# Mutations in a minibinder against a Winogradskyella STAS/SEC14 domain-containing protein

The target is a STAS/SEC14 domain-containing protein from Winogradskyella.

Target sequence: MRDLLTFDFCQMEIYDNHIITTINDGEHIVVEQHKVLLDVAQTYFKNSNFFYLSNRINSYSLDPKVYYQVSKIENLVGLAIISDNNKAIGNAQIEKLFYNKPYKIFSNMKEAIEWGNDIINNT

Starting binder: MFTLEQIELMLKVIEEDYISVKELEEEIKKADGESAEFYKREYRVTAKQLKLNIEDFKELSKELEEAIKKEKKQ

In silico complex, binder last:
Amino acid sequence: MRDLLTFDFCQMEIYDNHIITTINDGEHIVVEQHKVLLDVAQTYFKNSNFFYLSNRINSYSLDPKVYYQVSKIENLVGLAIISDNNKAIGNAQIEKLFYNKPYKIFSNMKEAIEWGNDIINNT
Amino acid sequence: MFTLEQIELMLKVIEEDYISVKELEEEIKKADGESAEFYKREYRVTAKQLKLNIEDFKELSKELEEAIKKEKKQ
């Protein structure tokens, strides 16, 4: 772990080629909050590609149009959702409709990281 | 990915969200003290998500309708 960032709505763990985000329980995520991820990407990954992992262990609402804006981050090459909760998986499927890059749902973090590394190594 | 498939997926998730909201309403009525607070939080999150998904469903349905009209004109 290179860094741990704490925002009022989430925590972000920064690694050499990926971010793991945990949204706080009870949050209502709005589209404008994509700007936080954009700032982190520009600060920590200015000259390299990275992938993003959402550790969906908490219950929150999210406007899926946020992922349309997230997809515009040029050096973000893939997005993974980690959850085994059916409601969270269902909402992730709607979010996938708005995200026009590699997007996949996993039940464990290790498989998600392996997937993200494969994307980086093949681009 | 076809737009009709997107609409069908959203309807399925909306239905599941609605059922969850109704179940949470019942749990809130039954719950005492601190357990009620948990169900109320889940209710707020689920109801907000339901509203968002309905709004997105309306937008996607409108886009499909406009695409059908444009195809008929061509």
């Amino acid at each position: 772990m290179r860094d741990l960032l704490t925002f009022d709505f989430c925590q972000m763990e920064i690694y050499d080629n990926h971010i793991i985000t945990t949204i706080n329980d009870g949050e209502h995520i709005v589209v404008e909050q994509h700007k936080v991820l954009l700032d982190v990407a520009q600060t920590y990954f200015k000259n390299s590609n990275f992938f993003y992992l959402s550790n969906r262990i908490n219950s929150y609402s999210l406007d899926p149009k946020v992922y349309y804006q997230v997809s515009k981050i040029e050096n973000l090459v893939g997005l993974a959702i980690i959850s085994d909760n059916n409601k969270a998986i269902g909402n992730a499927q709607i979010e996938k409709l708005f995200y026009n890059k590699p997007y996949k749902i996993f039940s464990n973090m290790k498989e998600a990281i392996e997937w993200g590394n494969d994307i980086i190594n093949n681009t | 990915m076809f737009t009709l498939e997107q609409i069908e997926l959203m309807l399925k998730v909306i239905e599941e969200d609605y059922i969850s909201v109704k179940e949470l309403e019942e749990e809130i009525k039954k719950a005492d003290g601190e357990s009620a607070e948990f169900y109320k939080r889940e209710y707020r999150v689920t109801a907000k998500q339901l509203k968002l998904n309905i709004e997105d469903f309306k937008e996607l349905s409108k886009e499909l309708e406009e695409a059908i009209k444009k195809e008929k004109k061509q």

All structures and binding effects described here are computed, and none is measured.

## The binder helices near target D25 and K87

Step 1 introduces D17R and R41K into the starting binder, the first baseline. Predicted binding strength seems far lower than the baseline's, and no reliable pose emerges. In the baseline, binder D17 on helix 1 grazes target K87 and N91, while R41 on helix 2 forms a salt bridge with target D25 and rests on G26. These contacts do not explain the loss.

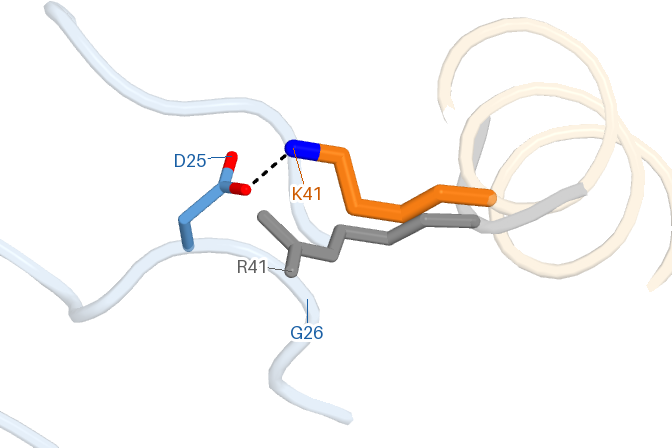
R41K near target D25 and G26, with the old side chain gray, the new one orange and target residues blue. Each close-up shows one of several predicted models, with close polar atoms joined by dashes; only those that persist from model to model count as bonds in the text.

Following S20D, E42L and V45T in step 2, the target is expected to be bound far worse than by the baseline, with no dependable placement. Binder S20 only brushes target K87, but E42 hydrogen-bonds to target S59, and V45 lies against the target loops at G26 and S59 to S61. Leucine cannot make that hydrogen bond, and threonine brings a hydroxyl into a packed site; either could be costly.

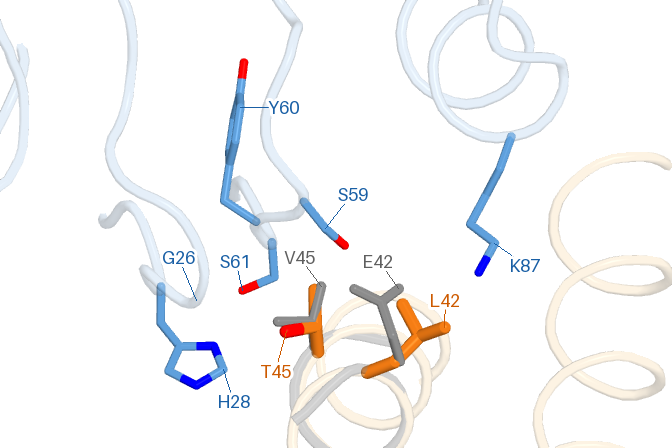
V45T and E42L, overlaid on the baseline pose, with target G26, H28, S59, Y60, S61 and K87.

In step 3, the D17R, D56A form is predicted to grip the target about as tightly as the baseline, which stays in place. Binder R17 hydrogen-bonds to target N91 and the K87 backbone. On helix 2, A56 keeps the contact with target F98, shedding both a salt bridge to K65 and a like-charge approach to D63. Binder L60 gains target F98, while binder T46 loses its hydrogen bond to target K87. Gains and losses may cancel.

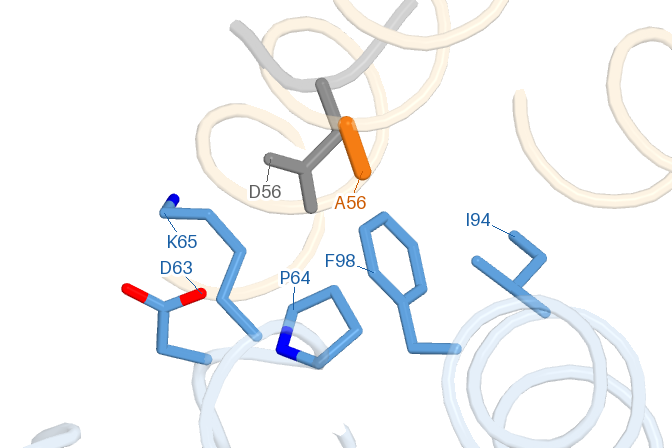
D56A with target D63, P64, K65, I94 and F98.

Step 4 pairs Q6D with R41K. Computed binding strength seems higher than the baseline's, and both mutations are carried forward. Binder D6 on helix 1 touches target L97 as glutamine did. K41 preserves the salt bridge to target D25 and packs against D25 and G26, so lysine can supply the positive charge here. Such similar contacts leave the gain largely unexplained.

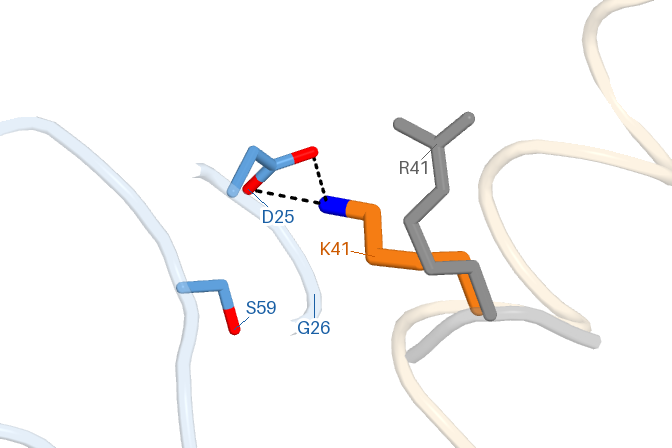
R41K with target D25, G26 and S59.

## The central face of helix 2

Following E15N, D17R and N53F in step 5, the target is predicted to be bound far worse than by the baseline, and the pose is uncertain. Binder E15 has no lasting target contact and D17 very little, whereas N53 hydrogen-bonds to target N91 and lies on I94. Phenylalanine cannot keep that bond, but the loss cannot be assigned to one mutation.

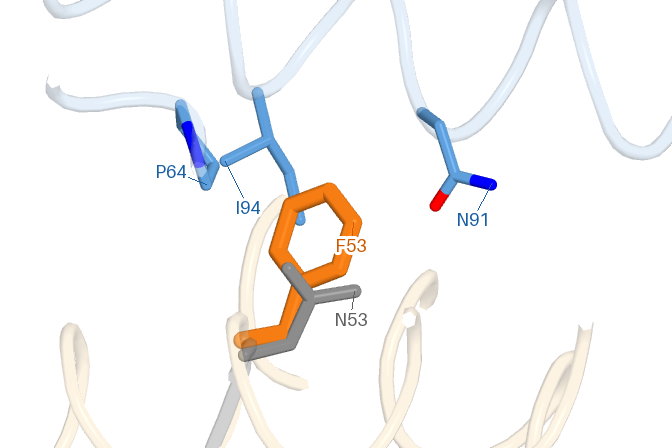
N53F, overlaid on the baseline pose, with target P64, N91 and I94.

The D17R, Q49N form in step 6 is modelled to grip the target far less tightly, without a reliable pose. Binder Q49 sits against target S61 and N91 and hydrogen-bonds to the L62 backbone, which the shorter asparagine may not reach. However, this variant shares the binder combination of R17 and K41 with steps 1 and 5, so Q49N need not be the cause.

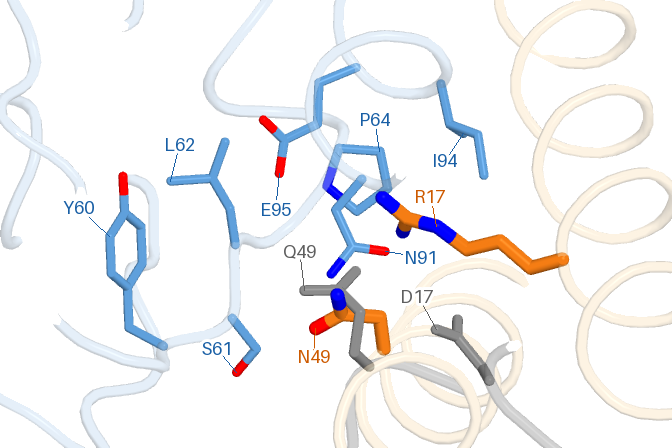
Q49N and D17R with target Y60, S61, L62, P64, N91, I94 and E95.

Step 7 combines D6S, N53R and E59K. Predicted binding strength seems far below the baseline's, with no trustworthy pose. Binder D6 contacts target L97, N53 contacts target N91 and I94, and E59 on helix 2 skims target K65. An arginine beside nonpolar I94 and a lysine facing another lysine are both plausible liabilities.

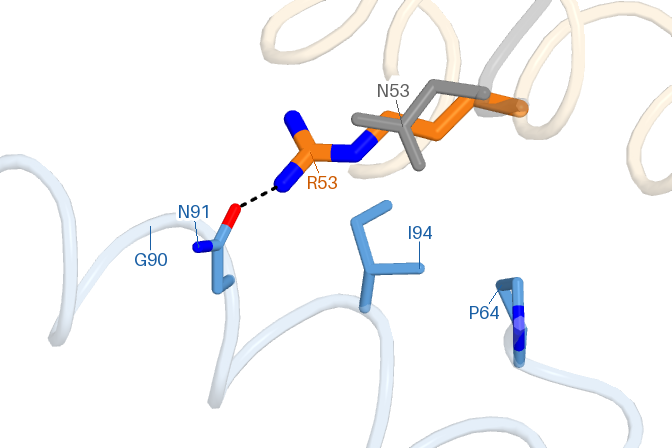
N53R with target P64, G90, N91 and I94.

Following K41Q, E42D, V45L and E59L in step 8, the target is expected to be bound far worse, and the binder has no clear placement. Neutral glutamine cannot replace the salt bridge from binder K41 to target D25. Aspartate shortens binder E42, which reaches target S59 and K87, and leucine may crowd the loops around binder V45. Binder E59 has only its faint contact with target K65 to lose.

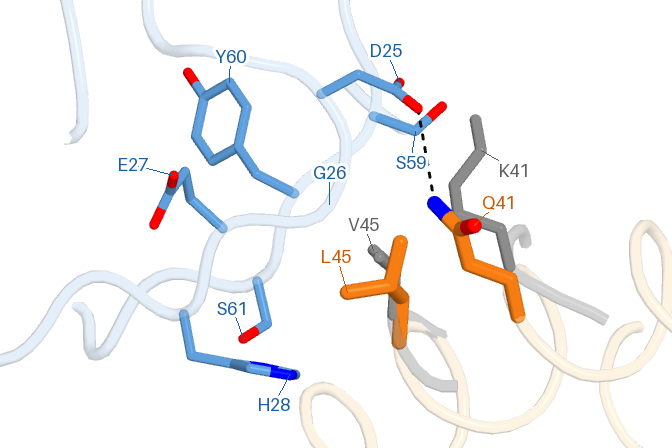
V45L and K41Q with target D25, G26, E27, H28, S59, Y60 and S61.

## Helix 1 and the surface around target P64

In step 9, the F2Y, M10R form is predicted to grip the target less tightly than the baseline. Binder position 2, in the N-terminal loop, makes no persistent contact before or after. On helix 1, M10 lies against target L97, whereas R10 forms a salt bridge with target D63 in a different pose. The charge may draw the helix away from its hydrophobic partner.

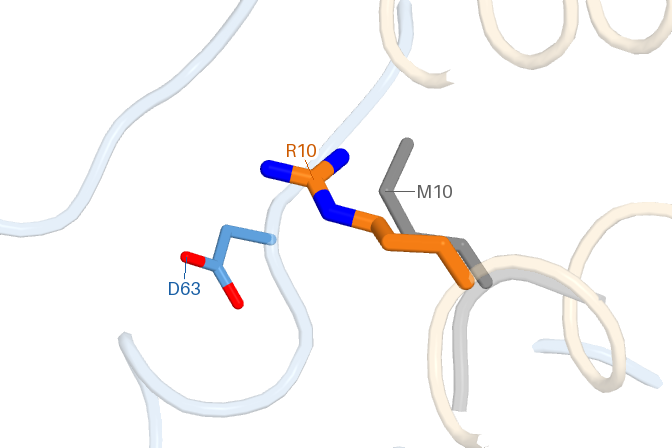
M10R and target D63, with the old binder overlaid on the new pose.

Step 10 introduces D6V, V13F, N53Y and D56M. Computed binding strength seems lower than the baseline's. Binder V6 still meets target L97, and F13 on helix 1 still meets target G90 and I94. Binder Y53 and M56 both add target P64, but M56 gives up the salt bridge to K65. Binder E42, K48 and Q49 also lose contacts with target K87, S61 and N91, respectively, suggesting that the added bulk shifts helix 2.

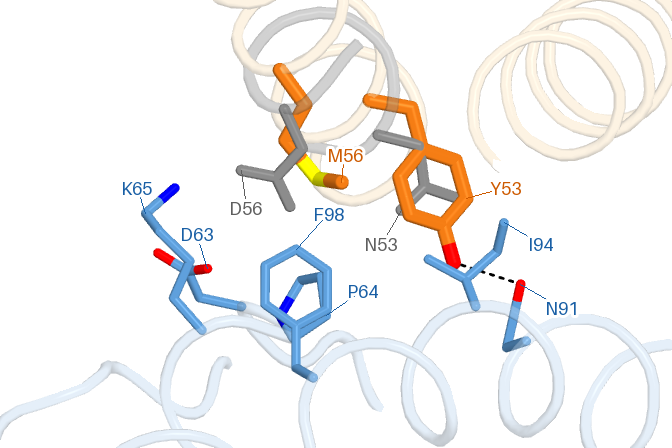
D56M and N53Y with target D63, P64, K65, N91, I94 and F98.

Following K41N, V45I, K48D and L52N in step 11, the target is predicted to be bound far worse, with no credible pose. All lie on helix 2. Binder K41 pairs with target D25, V45 fits against the target loops, K48 rests on target H28 and S61, and L52 on target D63. Replacing both lysines makes this face more negative opposite acidic target residues, which probably contributes.

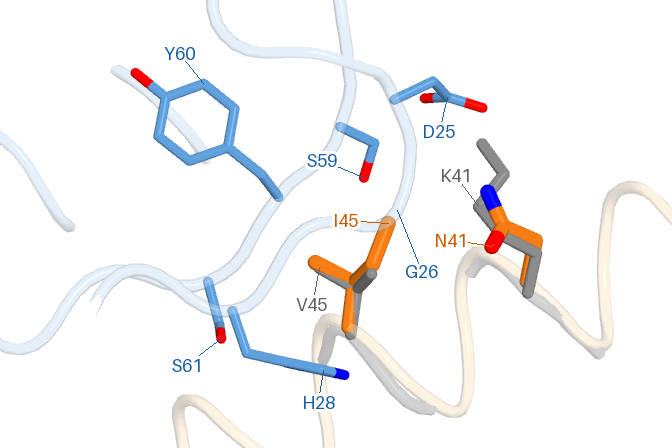
V45I and K41N, overlaid on the baseline pose, with target D25, G26, H28, S59, Y60 and S61.

The Y18I, V21L, N53F, L60V form in step 12 is modelled to grip the target more tightly and becomes the baseline. Binder F53 trades the hydrogen bond to target N91 for packing across P64, N91 and I94, a largely nonpolar surface suited to a ring. The other mutated positions make no stable target contact, though binder F2, L9 and L52 now reach target L97, I94 and H28, respectively. F53 is a plausible contributor, but step 5 also contains it, so the accompanying mutations matter.

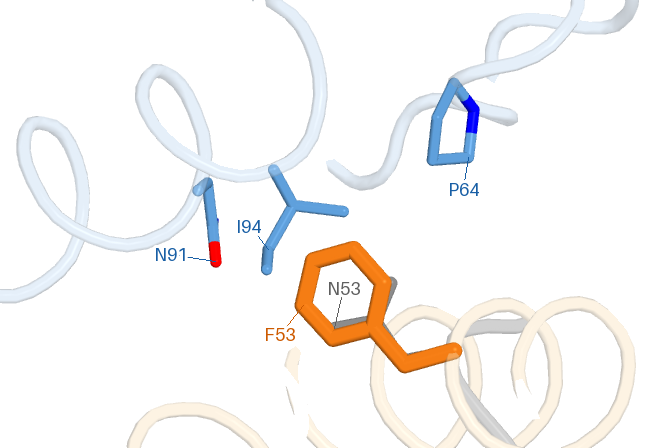
N53F with target P64, N91 and I94.

## Helix 2 from target H28 to K65 and F98

Step 13 combines D6Q, K48Y and D56S. Predicted binding strength seems far lower than the baseline's. Binder Q6 retains target L97, and Y48 adds target S61 to its H28 contact, while binder L52 loses H28. Binder S56 lacks the salt bridge to target K65 and hardly reaches P64 and F98. Poorer packing by this small polar residue may be part of the cost.

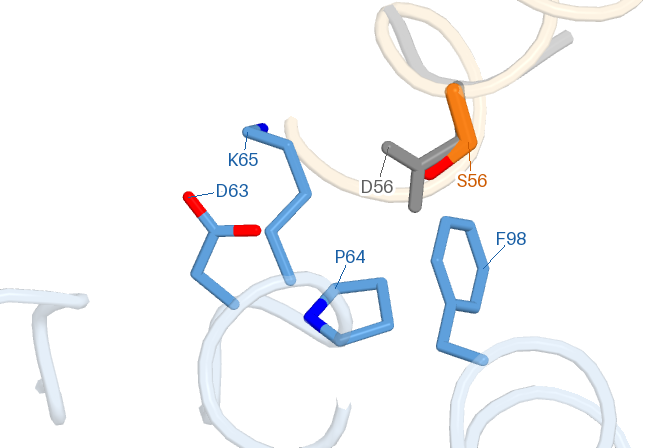
D56S with target D63, P64, K65 and F98.

Following E34A, K51R and D56A in step 14, the target is expected to be bound better than by the baseline, and all three are retained. Binder positions 34 and 51 on helix 2 have no consistent target contact. A56 stays on target F98 and removes the negative charge near D63, while binder E59 takes over the salt bridge to target K65. This handover may explain the gain, although D56A is not isolated and the variant carrying it in step 3 only matches its baseline.

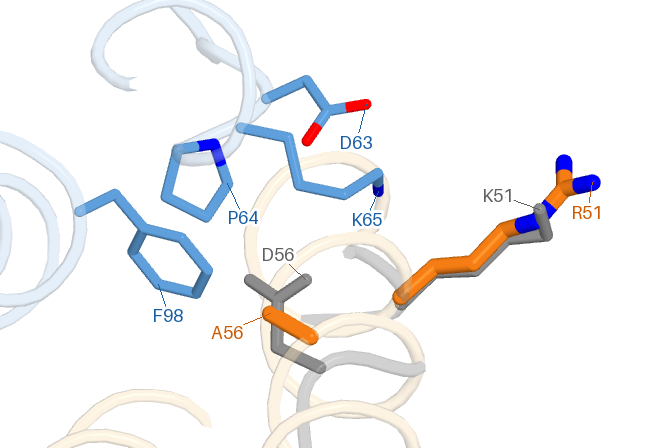
D56A and K51R with target D63, P64, K65 and F98.

In step 15, the M10Y, D17P, L52P, A56H form is predicted to grip the target far less tightly, and its pose is unresolved. Larger rings replace binder M10, on target I94 and L97, and A56, on target F98. Proline replaces the peripheral binder D17 and also L52, which spans target H28, L62 and D63. Lacking a backbone amide hydrogen, proline probably disrupts both helices.

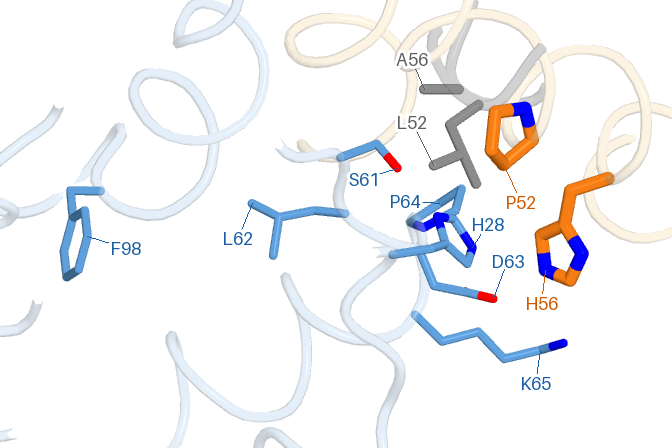
L52P and A56H with target H28, S61, L62, D63, P64, K65 and F98.

Step 16 pairs F53E with E59S. Computed binding strength seems far below the baseline's. Binder E53 keeps target I94 but loses P64 and N91, and binder S59 no longer engages target K65. A charge on a nonpolar patch and a missing salt bridge could each contribute.

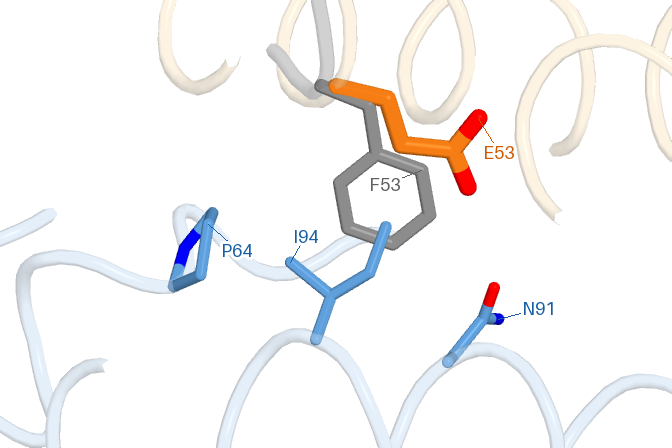
F53E with target P64, N91 and I94.

Following E42K, K48R and F53M in step 17, the target is predicted to be bound far worse. Binder K42 removes the like-charge pairing with target D25 but loses the hydrogen bond to S59. Binder R48 keeps target H28, and M53 keeps target P64 and I94 but not N91. Binder T46 also stops packing against target K87. Relieving the repulsion apparently does not offset these losses.

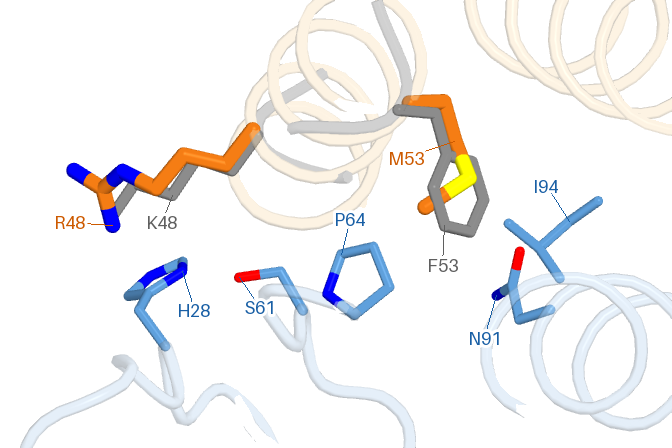
F53M and K48R with target H28, S61, P64, N91 and I94.

## The binder N-terminus and target L97

The F2W, L9T, V13Y, Q49M form in step 18 is modelled to grip the target less tightly. Binder W2 keeps target L97 and F98. On helix 1, T9 loses target Q93, while Y13 gains it. Binder M49 still lies on target S61 but loses N91 and cannot make the hydrogen bond to the L62 backbone, a possible source of the decline.

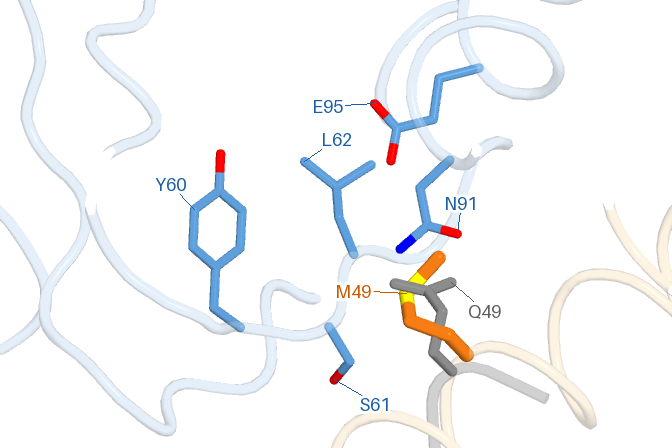
Q49M with target Y60, S61, L62, N91 and E95.

Step 19 introduces F2L, M10N and T46K. Predicted binding strength seems far lower than the baseline's, with no dependable pose. Binder F2 covers target L97 and F98, M10 covers target I94 and L97, and T46 on helix 2 hydrogen-bonds to target K87. The mutations likely thin the hydrophobic cover and set one positive charge against another.

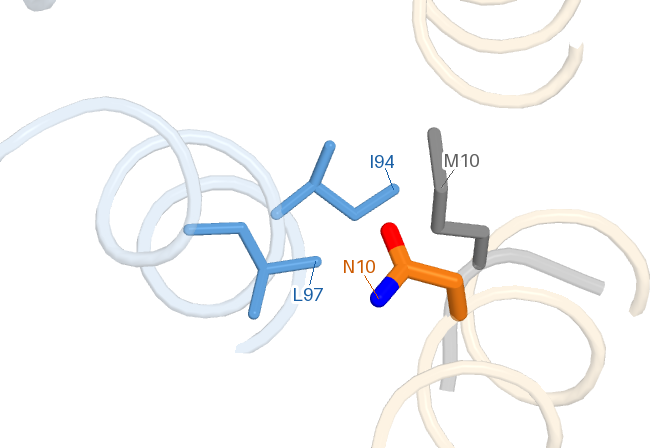
M10N with target I94 and L97.

## The interface as a whole

The best design comes from step 14 and carries Q6D, Y18I, V21L, E34A, R41K, K51R, N53F, D56A and L60V. It is predicted to bind far better than the starting binder, with a confidently modelled interface.

Final binder: MFTLEDIELMLKVIEEDIISLKELEEEIKKADGASAEFYKKEYRVTAKQLRLFIEAFKEVSKELEEAIKKEKKQ

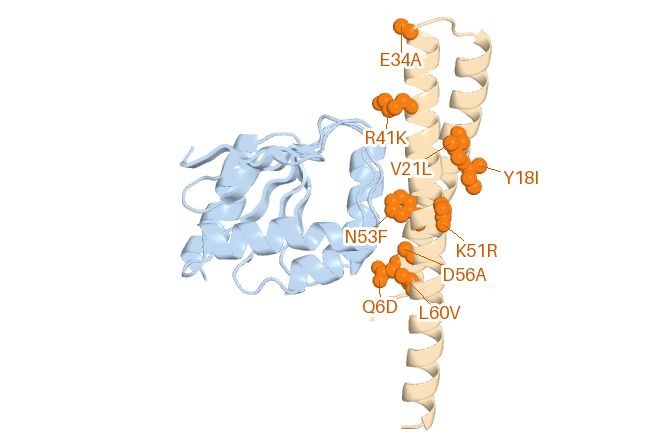
The final complex, with the target pale blue, the binder pale orange and side chains that differ from the start as orange spheres.

Because every step combines mutations, preferences at single positions are inferences. The predictions favor nonpolar cover over target I94, L97 and F98, supplied by binder F2, L9, M10, V13, A56 and V60, with phenylalanine at binder position 53 spanning target P64, N91 and I94. Compact binder V45 fits the target loops at G26, Y60 and S61, with K48 and L52 against target H28.

Around this packing, they favor a positive charge at binder 41 for target D25 and a negative one at binder 59 for target K65. They also favor keeping the hydrogen bonds from binder E42, T46 and Q49 to target S59, K87 and the L62 backbone, respectively. Changes to avoid include charged or polar replacements for binder M10, a charge at binder 53, added bulk at binder 45 or 56, binder R17 together with K41, and proline within either helix.